Side-chain choices for a minibinder against a DUF4468 protein

How can a small helical protein cover nonpolar surface while satisfying the charges and backbone groups scattered through it? That is the problem posed by this site on the DUF4468 domain-containing protein from Bacteroidales, where strands, loops and helices place valines and isoleucines among arginines and lysines. All structures and binding effects here are computed, not measured.

Target sequence: MKRFILIALLVLAWGTAETYAQKVTVKMQETQARLLDVTSNAYVHPLTVELIVDKTKGRIKDEWPLTKDQAETEMKGDIVNIRSYAVYMSSQKHNADVIVAATFNIKTNDEGTGYIVTVVGYPATFANWKTAEASDYEWIRMEKTLTTADREKISAIVK

Starting binder sequence: GLSAAELQEIMQTKLEEAKEEEGEITVETAERIGAELMDLVEDDDPEAAFYISQLYEELIDIVQEAENQ

Predicted complex (target, then binder):
């Protein structure tokens, strides 16, 4: 049940984990791990985490306004940064670590002075940290939603 | 609920309709379609919602690839 959700959510969480930089222990040792690797004294294995969906909160839908300066300058007009911001804000609002199974909508506000980012998804918390094993990477690589043929069909519609 | 194959067919139909009506498929189009697909899934079914979010992300990738060409 939760393995499939966890593996696919790890892909999404990987995209948002850099935004949360304050998940401190792992981030603070990245440079040291590589220095130790250079000296051949020690290696640091990556960690995996389980994402526990809080079913009592259900599916949330939040709107977050952004000024043009926030979106275009601070976030560099980068959809990944804008989505990460929305996930961070909704996670704080719902007392969660991340929003999973998320979809986003970014629209210019009515005044033309900024944007509104809508996020729909499920608040989740991190649990059960462990050292990553080789089999964890196999699960991550197994997640393809579209077959090659279906992807080609969709690409043809899109052009 | 709807099967994966049914959701893909609905997505393809929505894309074809949007292409016909609007002339092009943009990231905004893909975002709207993703939201419409998510509306087809019950709030207490995060596995179906997860499937749709993955389908949505792949659609965004395809649209962005097309825009960069």
């Amino acid at each position: 049940m939760k393995r499939f959700i966890l593996i696919a959510l790890l892909v999404l969480a990987w995209g948002t984990a850099e935004t949360y930089a304050q998940k401190v222990t792992v981030k603070m040792q990245e440079t040291q791990a590589r220095l130790l690797d250079v000296t051949s004294n020690a290696y640091v294995h990556p960690l995996t985490v389980e994402l526990i969906v809080d079913k009592t909160k259900g599916r949330i839908k939040d709107e977050w306004p952004l000024t043009k300066d926030q979106a275009e300058t601070e976030m560099k007009g980068d959809i990944v940064n804008i989505r990460s911001y929305a996930v961070y804000m909704s996670s704080q609002k719902h007392n969660a670590d991340v929003i999973v199974a998320a979809t986003f909508n970014i629209k210019t506000n009515d005044e033309g002075t900024g944007y509104i980012v809508t996020v729909v998804g499920y608040p989740a918390t991190f649990a059960n940290w462990k050292t990553a094993e080789a089999s964890d990477y196999e699960w991550i690589r197994m997640e393809k939603t579209l077959t090659t043929a279906d992807r080609e069909k969709i690409s043809a519609i899109v052009k | 609920g709807l099967s994966a194959a049914e959701l893909q067919e609905i997505m393809q139909t929505k894309l074809e309709e949007a292409k016909e009506e609007e002339g092009e498929i943009t990231v905004e189009t893909a975002e709207r379609i993703g939201a419409e697909l998510m509306d087809l899934v019950e709030d207490d079914d995060p596995e179906a919602a997860f499937y749709i979010s993955q389908l949505y992300e792949e659609l965004i990738d395809i649209v962005q690839e097309a825009e960069n060409q």

The binder has three helices. Each step alters the running best, initially the starting design, and substitutions carry forward only where stated.

1. Problem: What does F50Y+S53E in helix 3 do? Solution: It is predicted to impair binding, so the starting design stays. Binder Phe50 originally rests against target Leu9 and Ala101, and binder Ser53 also meets that alanine. The variant cannot be placed reliably. Added bulk and polarity may suit this nonpolar spot poorly, but neither substitution can be blamed alone.

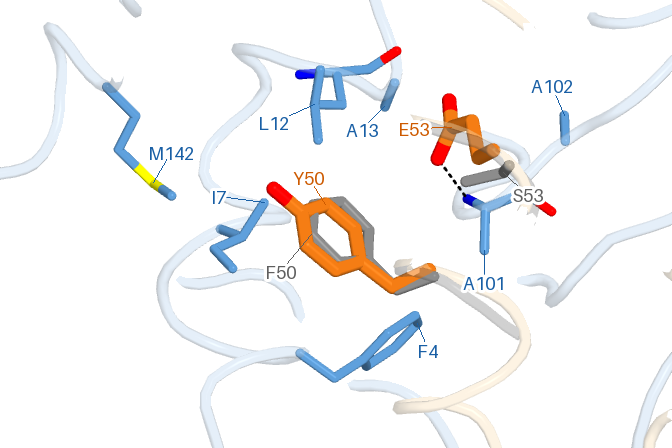
F50Y+S53E with target Phe4, Ala101 and Ala102, showing old side chains in gray, new ones in orange and target residues in blue. Each close-up shows one of several predicted models, with close polar atoms joined by dashes; the discussion ignores those that don't recur across predictions.

2. Problem: How does R32L+E58D, spanning helices 2 and 3, compare? Solution: It is predicted to be neutral and is not kept. Binder position 32 only grazes target Asn105 either way. Binder Asp58 retains the hydrogen bonds to the backbone of target Thr145 and Leu146, gives up its other Thr145 contacts, and forms a salt bridge with target Arg151. These changes may cancel.

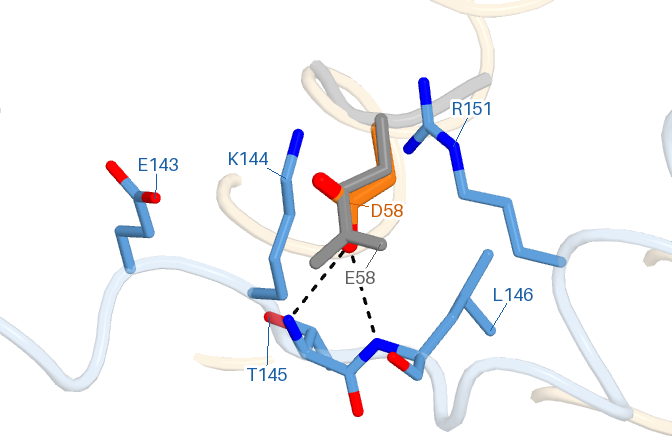
E58D with target Thr145, Leu146 and Arg151.

3. Problem: What follows from E16F in helix 1? Solution: The variant scores level with the running best and is set aside. Binder Glu16 lies against target Ile157, whereas Phe16 hardly reaches it. A more hydrophobic side chain presumably offers little unless it actually covers nonpolar surface.

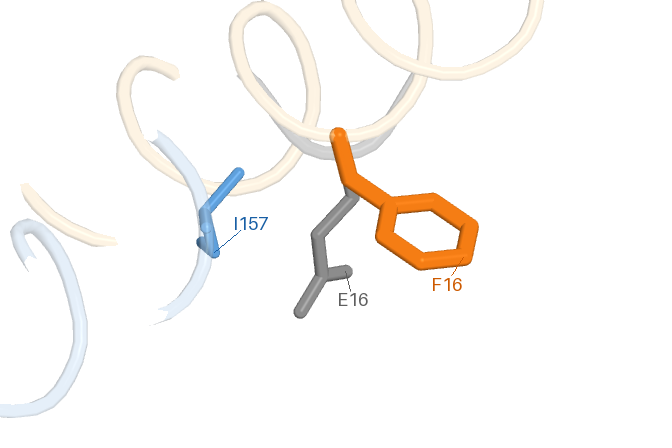
E16F with target Ile157.

4. Problem: What is the effect of A4W in helix 1? Solution: The modelled interaction gets much stronger, giving a new running best. Binder Ala4 makes no lasting contact, but Trp4 lies along target loop residues Lys144, Thr145 and Leu146. Binder Gln8 also gains a hydrogen bond to target Asp150, and binder Gln12 meets target Ile154. The broad indole ring and these additions apparently outweigh losses that include binder Glu58's hydrogen bonds to target Thr145.

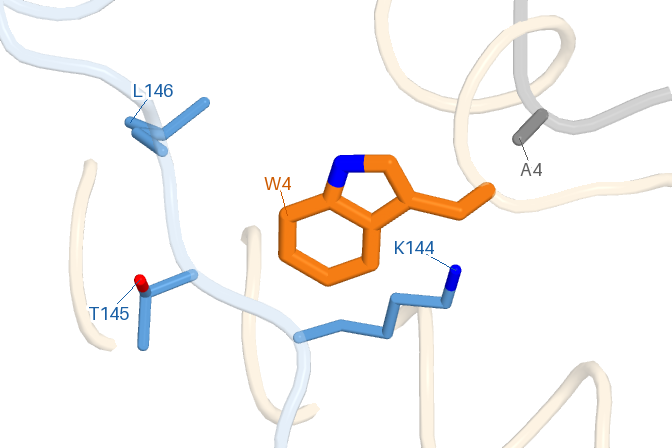
A4W with target Lys144, Thr145 and Leu146.

5. Problem: How does A35M+D43P, in helix 2 and the following loop, fare? Solution: It is predicted to improve binding and carries forward. Unlike Ala35, binder Met35 settles onto target strand residues Phe104, Asn105, Thr118 and Val120. Binder Pro43 loses aspartate's salt bridge to target Arg59, but still touches it and keeps a backbone hydrogen bond to target Tyr122. Methionine's reach is a plausible cause, though the substitutions are not tested separately.

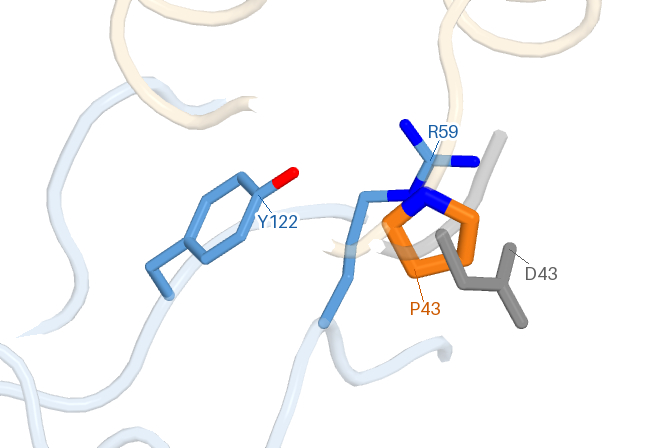
D43P with target Arg59 and Tyr122.

6. Problem: What happens with E31W in helix 2? Solution: It scores far below the running best and is dropped. Binder Glu31 forms a salt bridge with target Arg83 and a hydrogen bond to the backbone of target Ile106. Trp31 touches target Ile79, Asn105 and Ile106 but makes neither polar link, and binder Tyr56 loses hold of target Arg83. Bulk seems a poor replacement for this carboxylate.

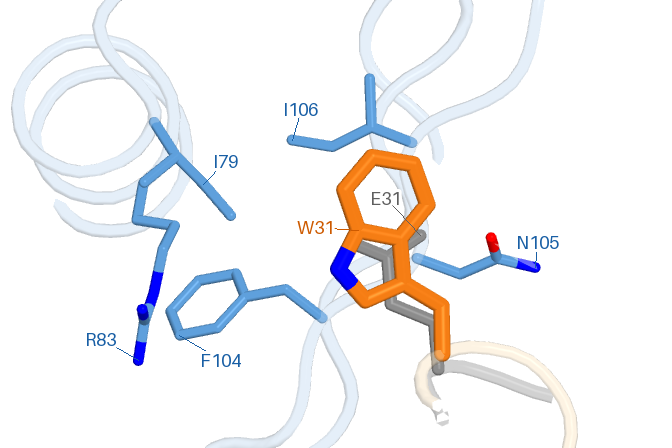
E31W with target Ile79, Arg83, Asn105 and Ile106.

7. Problem: What does Q12F+K19L do in helix 1? Solution: The modelled interaction gets weaker, and the running best stands. Binder Phe12 extends beyond target Ile154 to Asp150, Lys153 and Ile157. Binder Leu19 also meets target Ile157, but lacks lysine's hydrogen bond to the backbone of target Lys159. Meanwhile, binder Trp4 loses its loop contacts, so the local packing may come at a greater cost elsewhere.

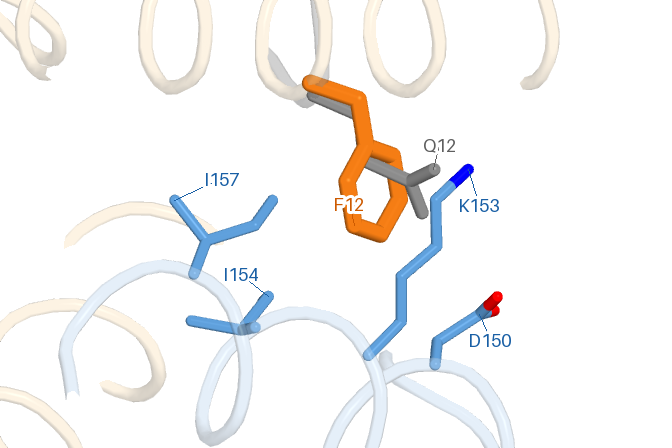
Q12F with target Asp150, Lys153, Ile154 and Ile157.

8. Problem: Where does I62W in helix 3 rank? Solution: It scores below the running best and is not kept. Binder Ile62 nestles against target helix residues Arg151, Ile154, Ser155 and Val158, of which Trp62 retains only Arg151 and Ile154. Binder Trp4 again loses the target loop, suggesting that the large ring shifts how the binder sits.

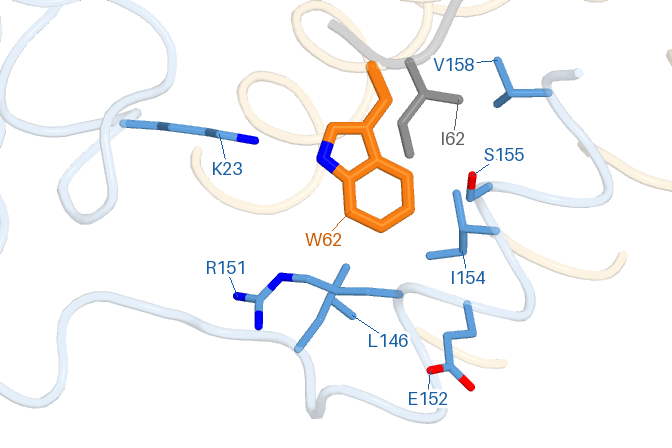
I62W with target Arg151, Ile154, Ser155 and Val158.

9. Problem: What about I62W+Q64I in the same helix? Solution: The pair is predicted to be strongly deleterious and is discarded. Binder Trp62 reaches target Leu146 but again misses Ser155 and Val158, while binder Ile64 loses glutamine's faint contact with target Ile79. Comparison with step 8 suggests that Q64I adds a penalty here, although so small a contact hardly explains it.

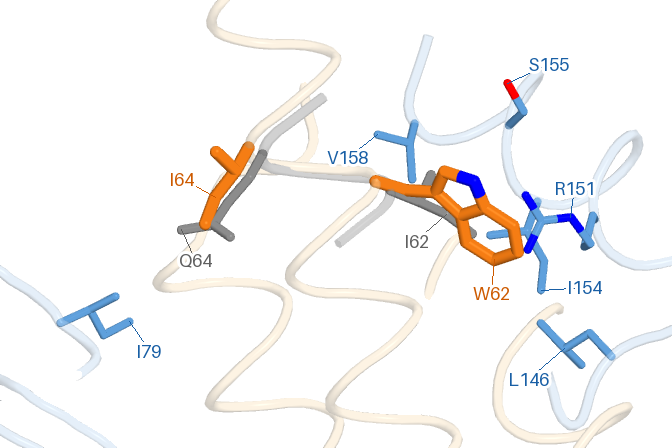
I62W+Q64I with target Ile79, Leu146, Arg151 and Ile154.

10. Problem: How does I52V in helix 3 affect the design? Solution: It is predicted to be beneficial and joins the running best. Both binder side chains merely brush target Thr103. Binder Ser53 gains a hydrogen bond to the backbone of target Ala102, while binder Gln54 loses one to target Glu143. The smaller valine may let the helix settle differently, but its own contacts do not explain the gain.

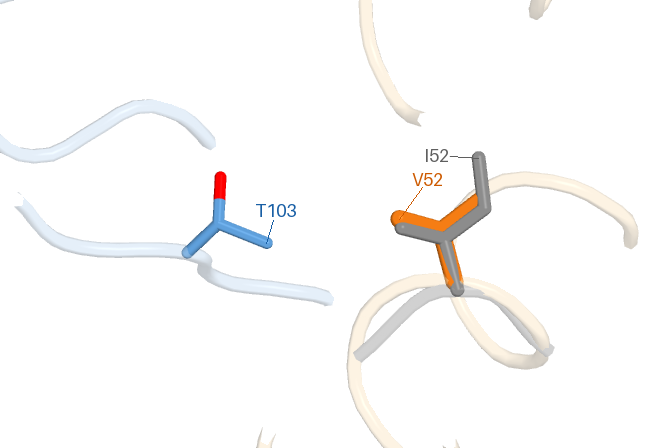
I52V with target Thr103.

11. Problem: What comes of Q12I in helix 1? Solution: The modelled interaction is essentially unchanged, so the running best keeps Gln12. Binder Ile12 preserves the contact with target Ile154 and adds target Lys153. Isoleucine suits the hydrocarbon parts of both, yet the extra packing seems insufficient to matter alone.

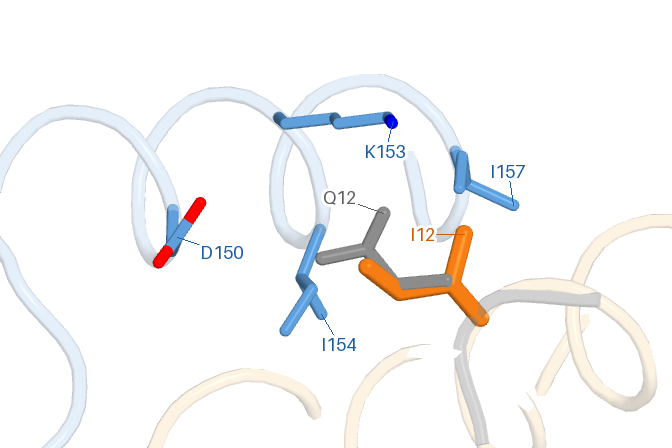
Q12I with target Lys153 and Ile154.

12. Problem: How does Q12I+P46I, in helices 1 and 3, compare? Solution: It scores above the running best, and both substitutions carry forward. Binder Ile12 behaves as in step 11. Where binder Pro46 meets only target Tyr122, Ile46 also reaches target Val53 and Lys55. Since Q12I alone is neutral, the gain probably comes from this wider nonpolar contact, possibly helped by Ile12.

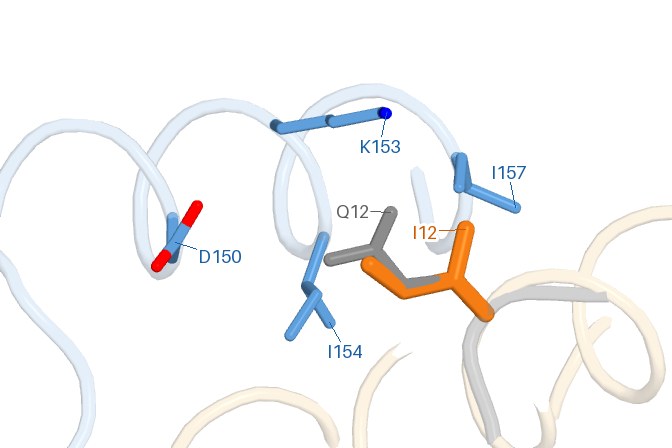
Q12I with target Asp150, Lys153, Ile154 and Ile157.

13. Problem: What does I60V in helix 3 change? Solution: It is predicted to be neutral and is left out. Binder Ile60 skims target Arg83, and Val60 skims both that residue and target Ile79. Although binder Ile62 loses contact with target Val158, position 60 appears peripheral enough to tolerate the trim.

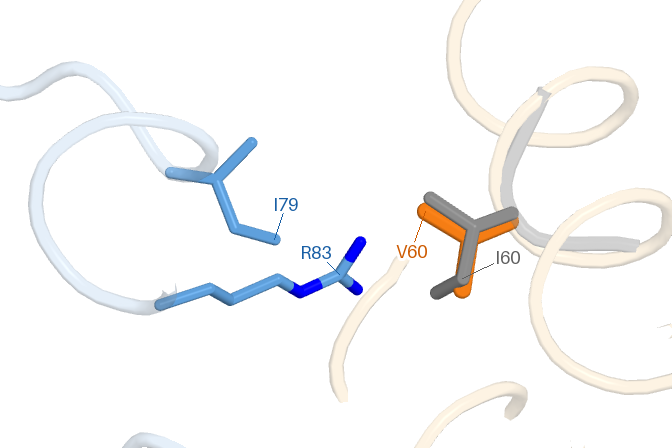
I60V with target Ile79 and Arg83.

14. Problem: What results from E31S+E42Y, in helix 2 and the following loop? Solution: It is predicted to impair binding and is not adopted. Binder Ser31 still touches target Asn105 but loses target Phe104 and the hydrogen bond to the Ile106 backbone. Binder Tyr42 lacks Glu42's backbone hydrogen bond to target Arg59, and binder Trp4 loses its loop contacts. Either substitution could be responsible, though step 6 also points to a preference for Glu31.

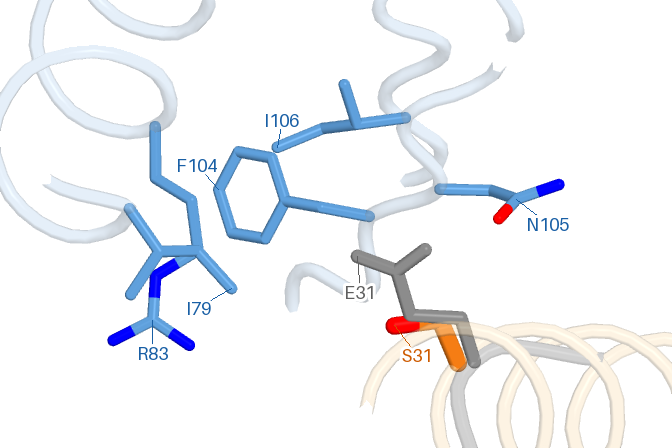
E31S with target Phe104, Asn105 and Ile106.

15. Problem: How does A49F in helix 3 fare? Solution: It scores far below the running best, which is retained. Binder Ala49 sits against target Tyr122, while the Phe49 variant has no dependable modelled arrangement. A likely inference is that a space suited to a methyl group cannot take an aromatic ring.

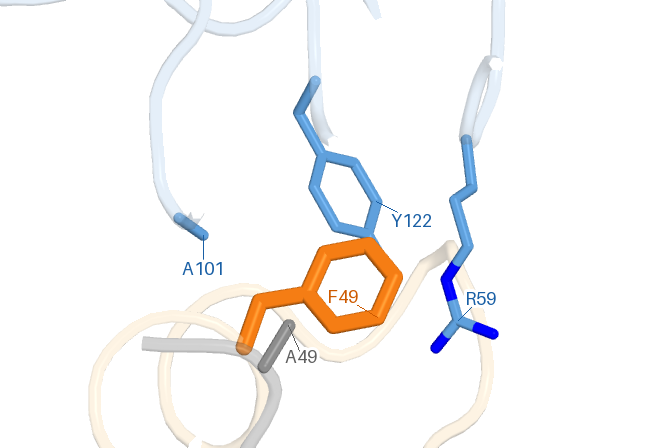
A49F overlaid on the earlier design's pose, with target Arg59, Ala101 and Tyr122.

16. Problem: What is the effect of M35T+P43W, in helix 2 and the following loop? Solution: The modelled interaction gets much weaker, and the pair is dropped. Binder Met35 spans target Thr103, Phe104, Asn105, Thr118 and Val120, whereas Thr35 scarcely reaches Asn105. Binder Trp43 keeps the backbone hydrogen bond to target Tyr122 and adds target Gly58, but binder Trp4 loses its loop contacts. Uncovering the strands plausibly hurts, consistent with step 5, though neither substitution is isolated.

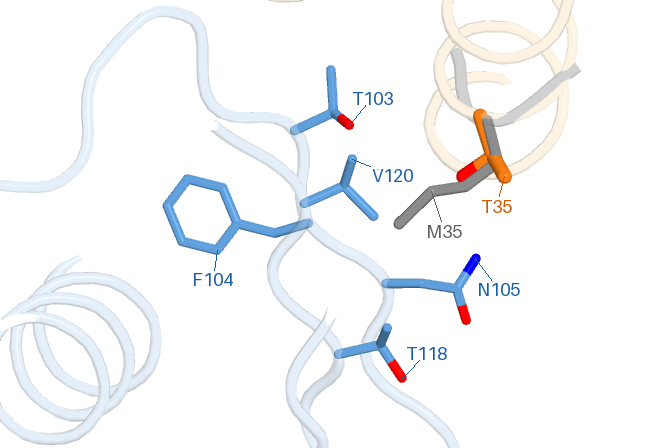
M35T with target Thr103, Phe104, Asn105, Thr118 and Val120.

17. Problem: What happens with M38R+S53T, in helices 2 and 3? Solution: It is predicted to impair binding severely and is rejected. Binder Arg38 keeps methionine's contacts with target Arg59 and adds target Val120 and Ala101, but brings positive charges together. Binder Thr53 keeps serine's contacts and adds a hydrogen bond to the backbone of target Ala101. Repulsion from Arg59 may outweigh these gains, or the branched threonine may fit poorly.

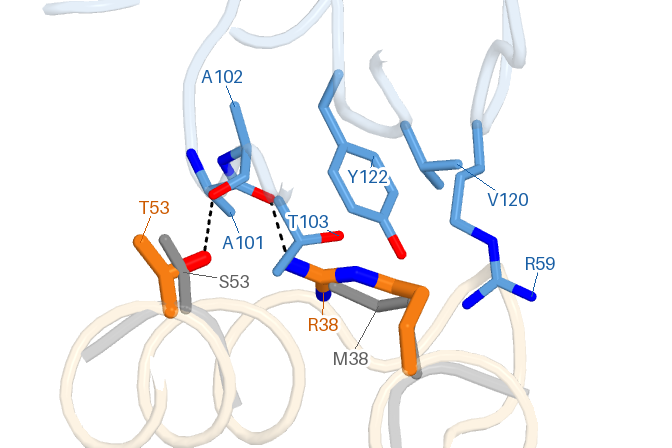
M38R+S53T with target Arg59, Ala101, Ala102 and Val120.

18. Problem: Where does M38F in helix 2 rank? Solution: It scores below the running best, so Met38 stays. Binder Phe38 touches target Arg59, Val120 and Tyr122, but its backbone no longer hydrogen-bonds to Arg59. Binder Ile46 also loses target Lys55. Together with step 17, this suggests that the position suits a side chain both flexible and uncharged.

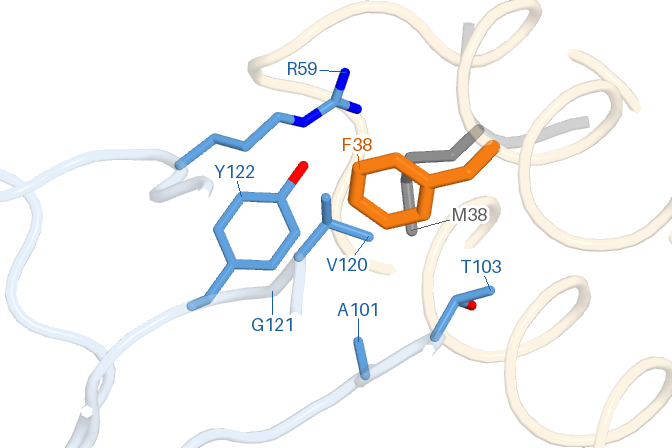
M38F with target Arg59, Val120 and Tyr122.

19. Problem: What follows from F50A in helix 3? Solution: It is predicted to be deleterious and is not kept. Binder Phe50 covers target Val100 and Ala101, whereas Ala50 only grazes Ala101, and binder Trp4 loses its loop contacts. The phenyl ring probably supplies nonpolar packing that a methyl group cannot.

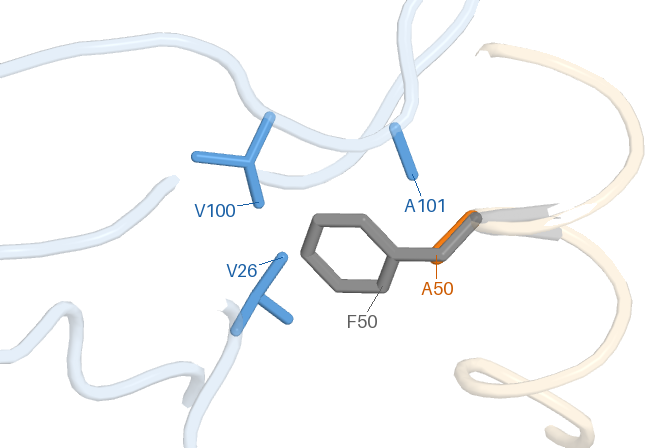
F50A with target Val100 and Ala101.

The best design overall is the one from step 12. It carries A4W+Q12I+A35M+D43P+P46I+I52V and scores far above the start, with a confidently predicted interface.

Final binder sequence: GLSWAELQEIMITKLEEAKEEEGEITVETAERIGMELMDLVEPDDIEAAFYVSQLYEELIDIVQEAENQ

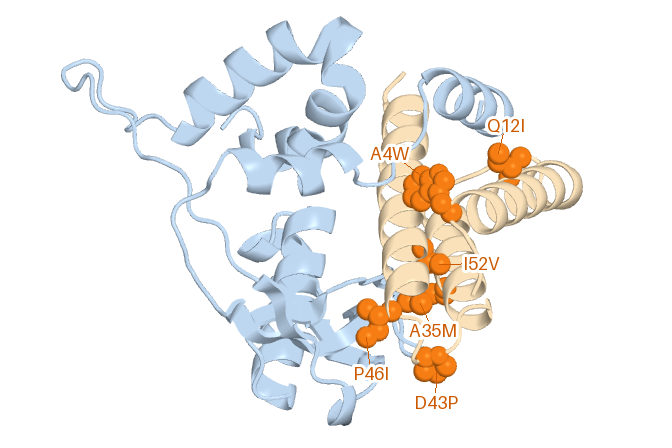
The whole final complex, with the target pale blue, the binder pale orange and side chains that differ from the start as orange spheres.

What does this target want from a binder? The predictions favor nonpolar side chains sized to each patch. The clearest case is binder Trp4 on the target loop from Lys144 to Leu146, a contact missing from many lower-ranked variants. They also favor aromatic Phe50 over target Val100 and Ala101, branched Ile62 against the target helix around Ile154, small Ala49 beside target Tyr122, and valine at binder position 52. Paired substitutions support flexible Met35 across the target strands and Ile46 near target Val53.

Around this packing, the predictions favor keeping polar links: binder Glu31 to the backbone of target Ile106, and the binder backbone from Met38 to Pro43 to target Arg59 and Tyr122. The final model also pairs binder Glu57 with target Arg83, and binder Glu58 and Glu65 with target Arg151, though no step removes those charges. The predictions argue against large rings at binder positions 31, 38, 49 and 62, against cutting Phe50 back to alanine and, less certainly, against positive charge beside target Arg59. They tend to favor added contact when the rest of the interface stays largely in place.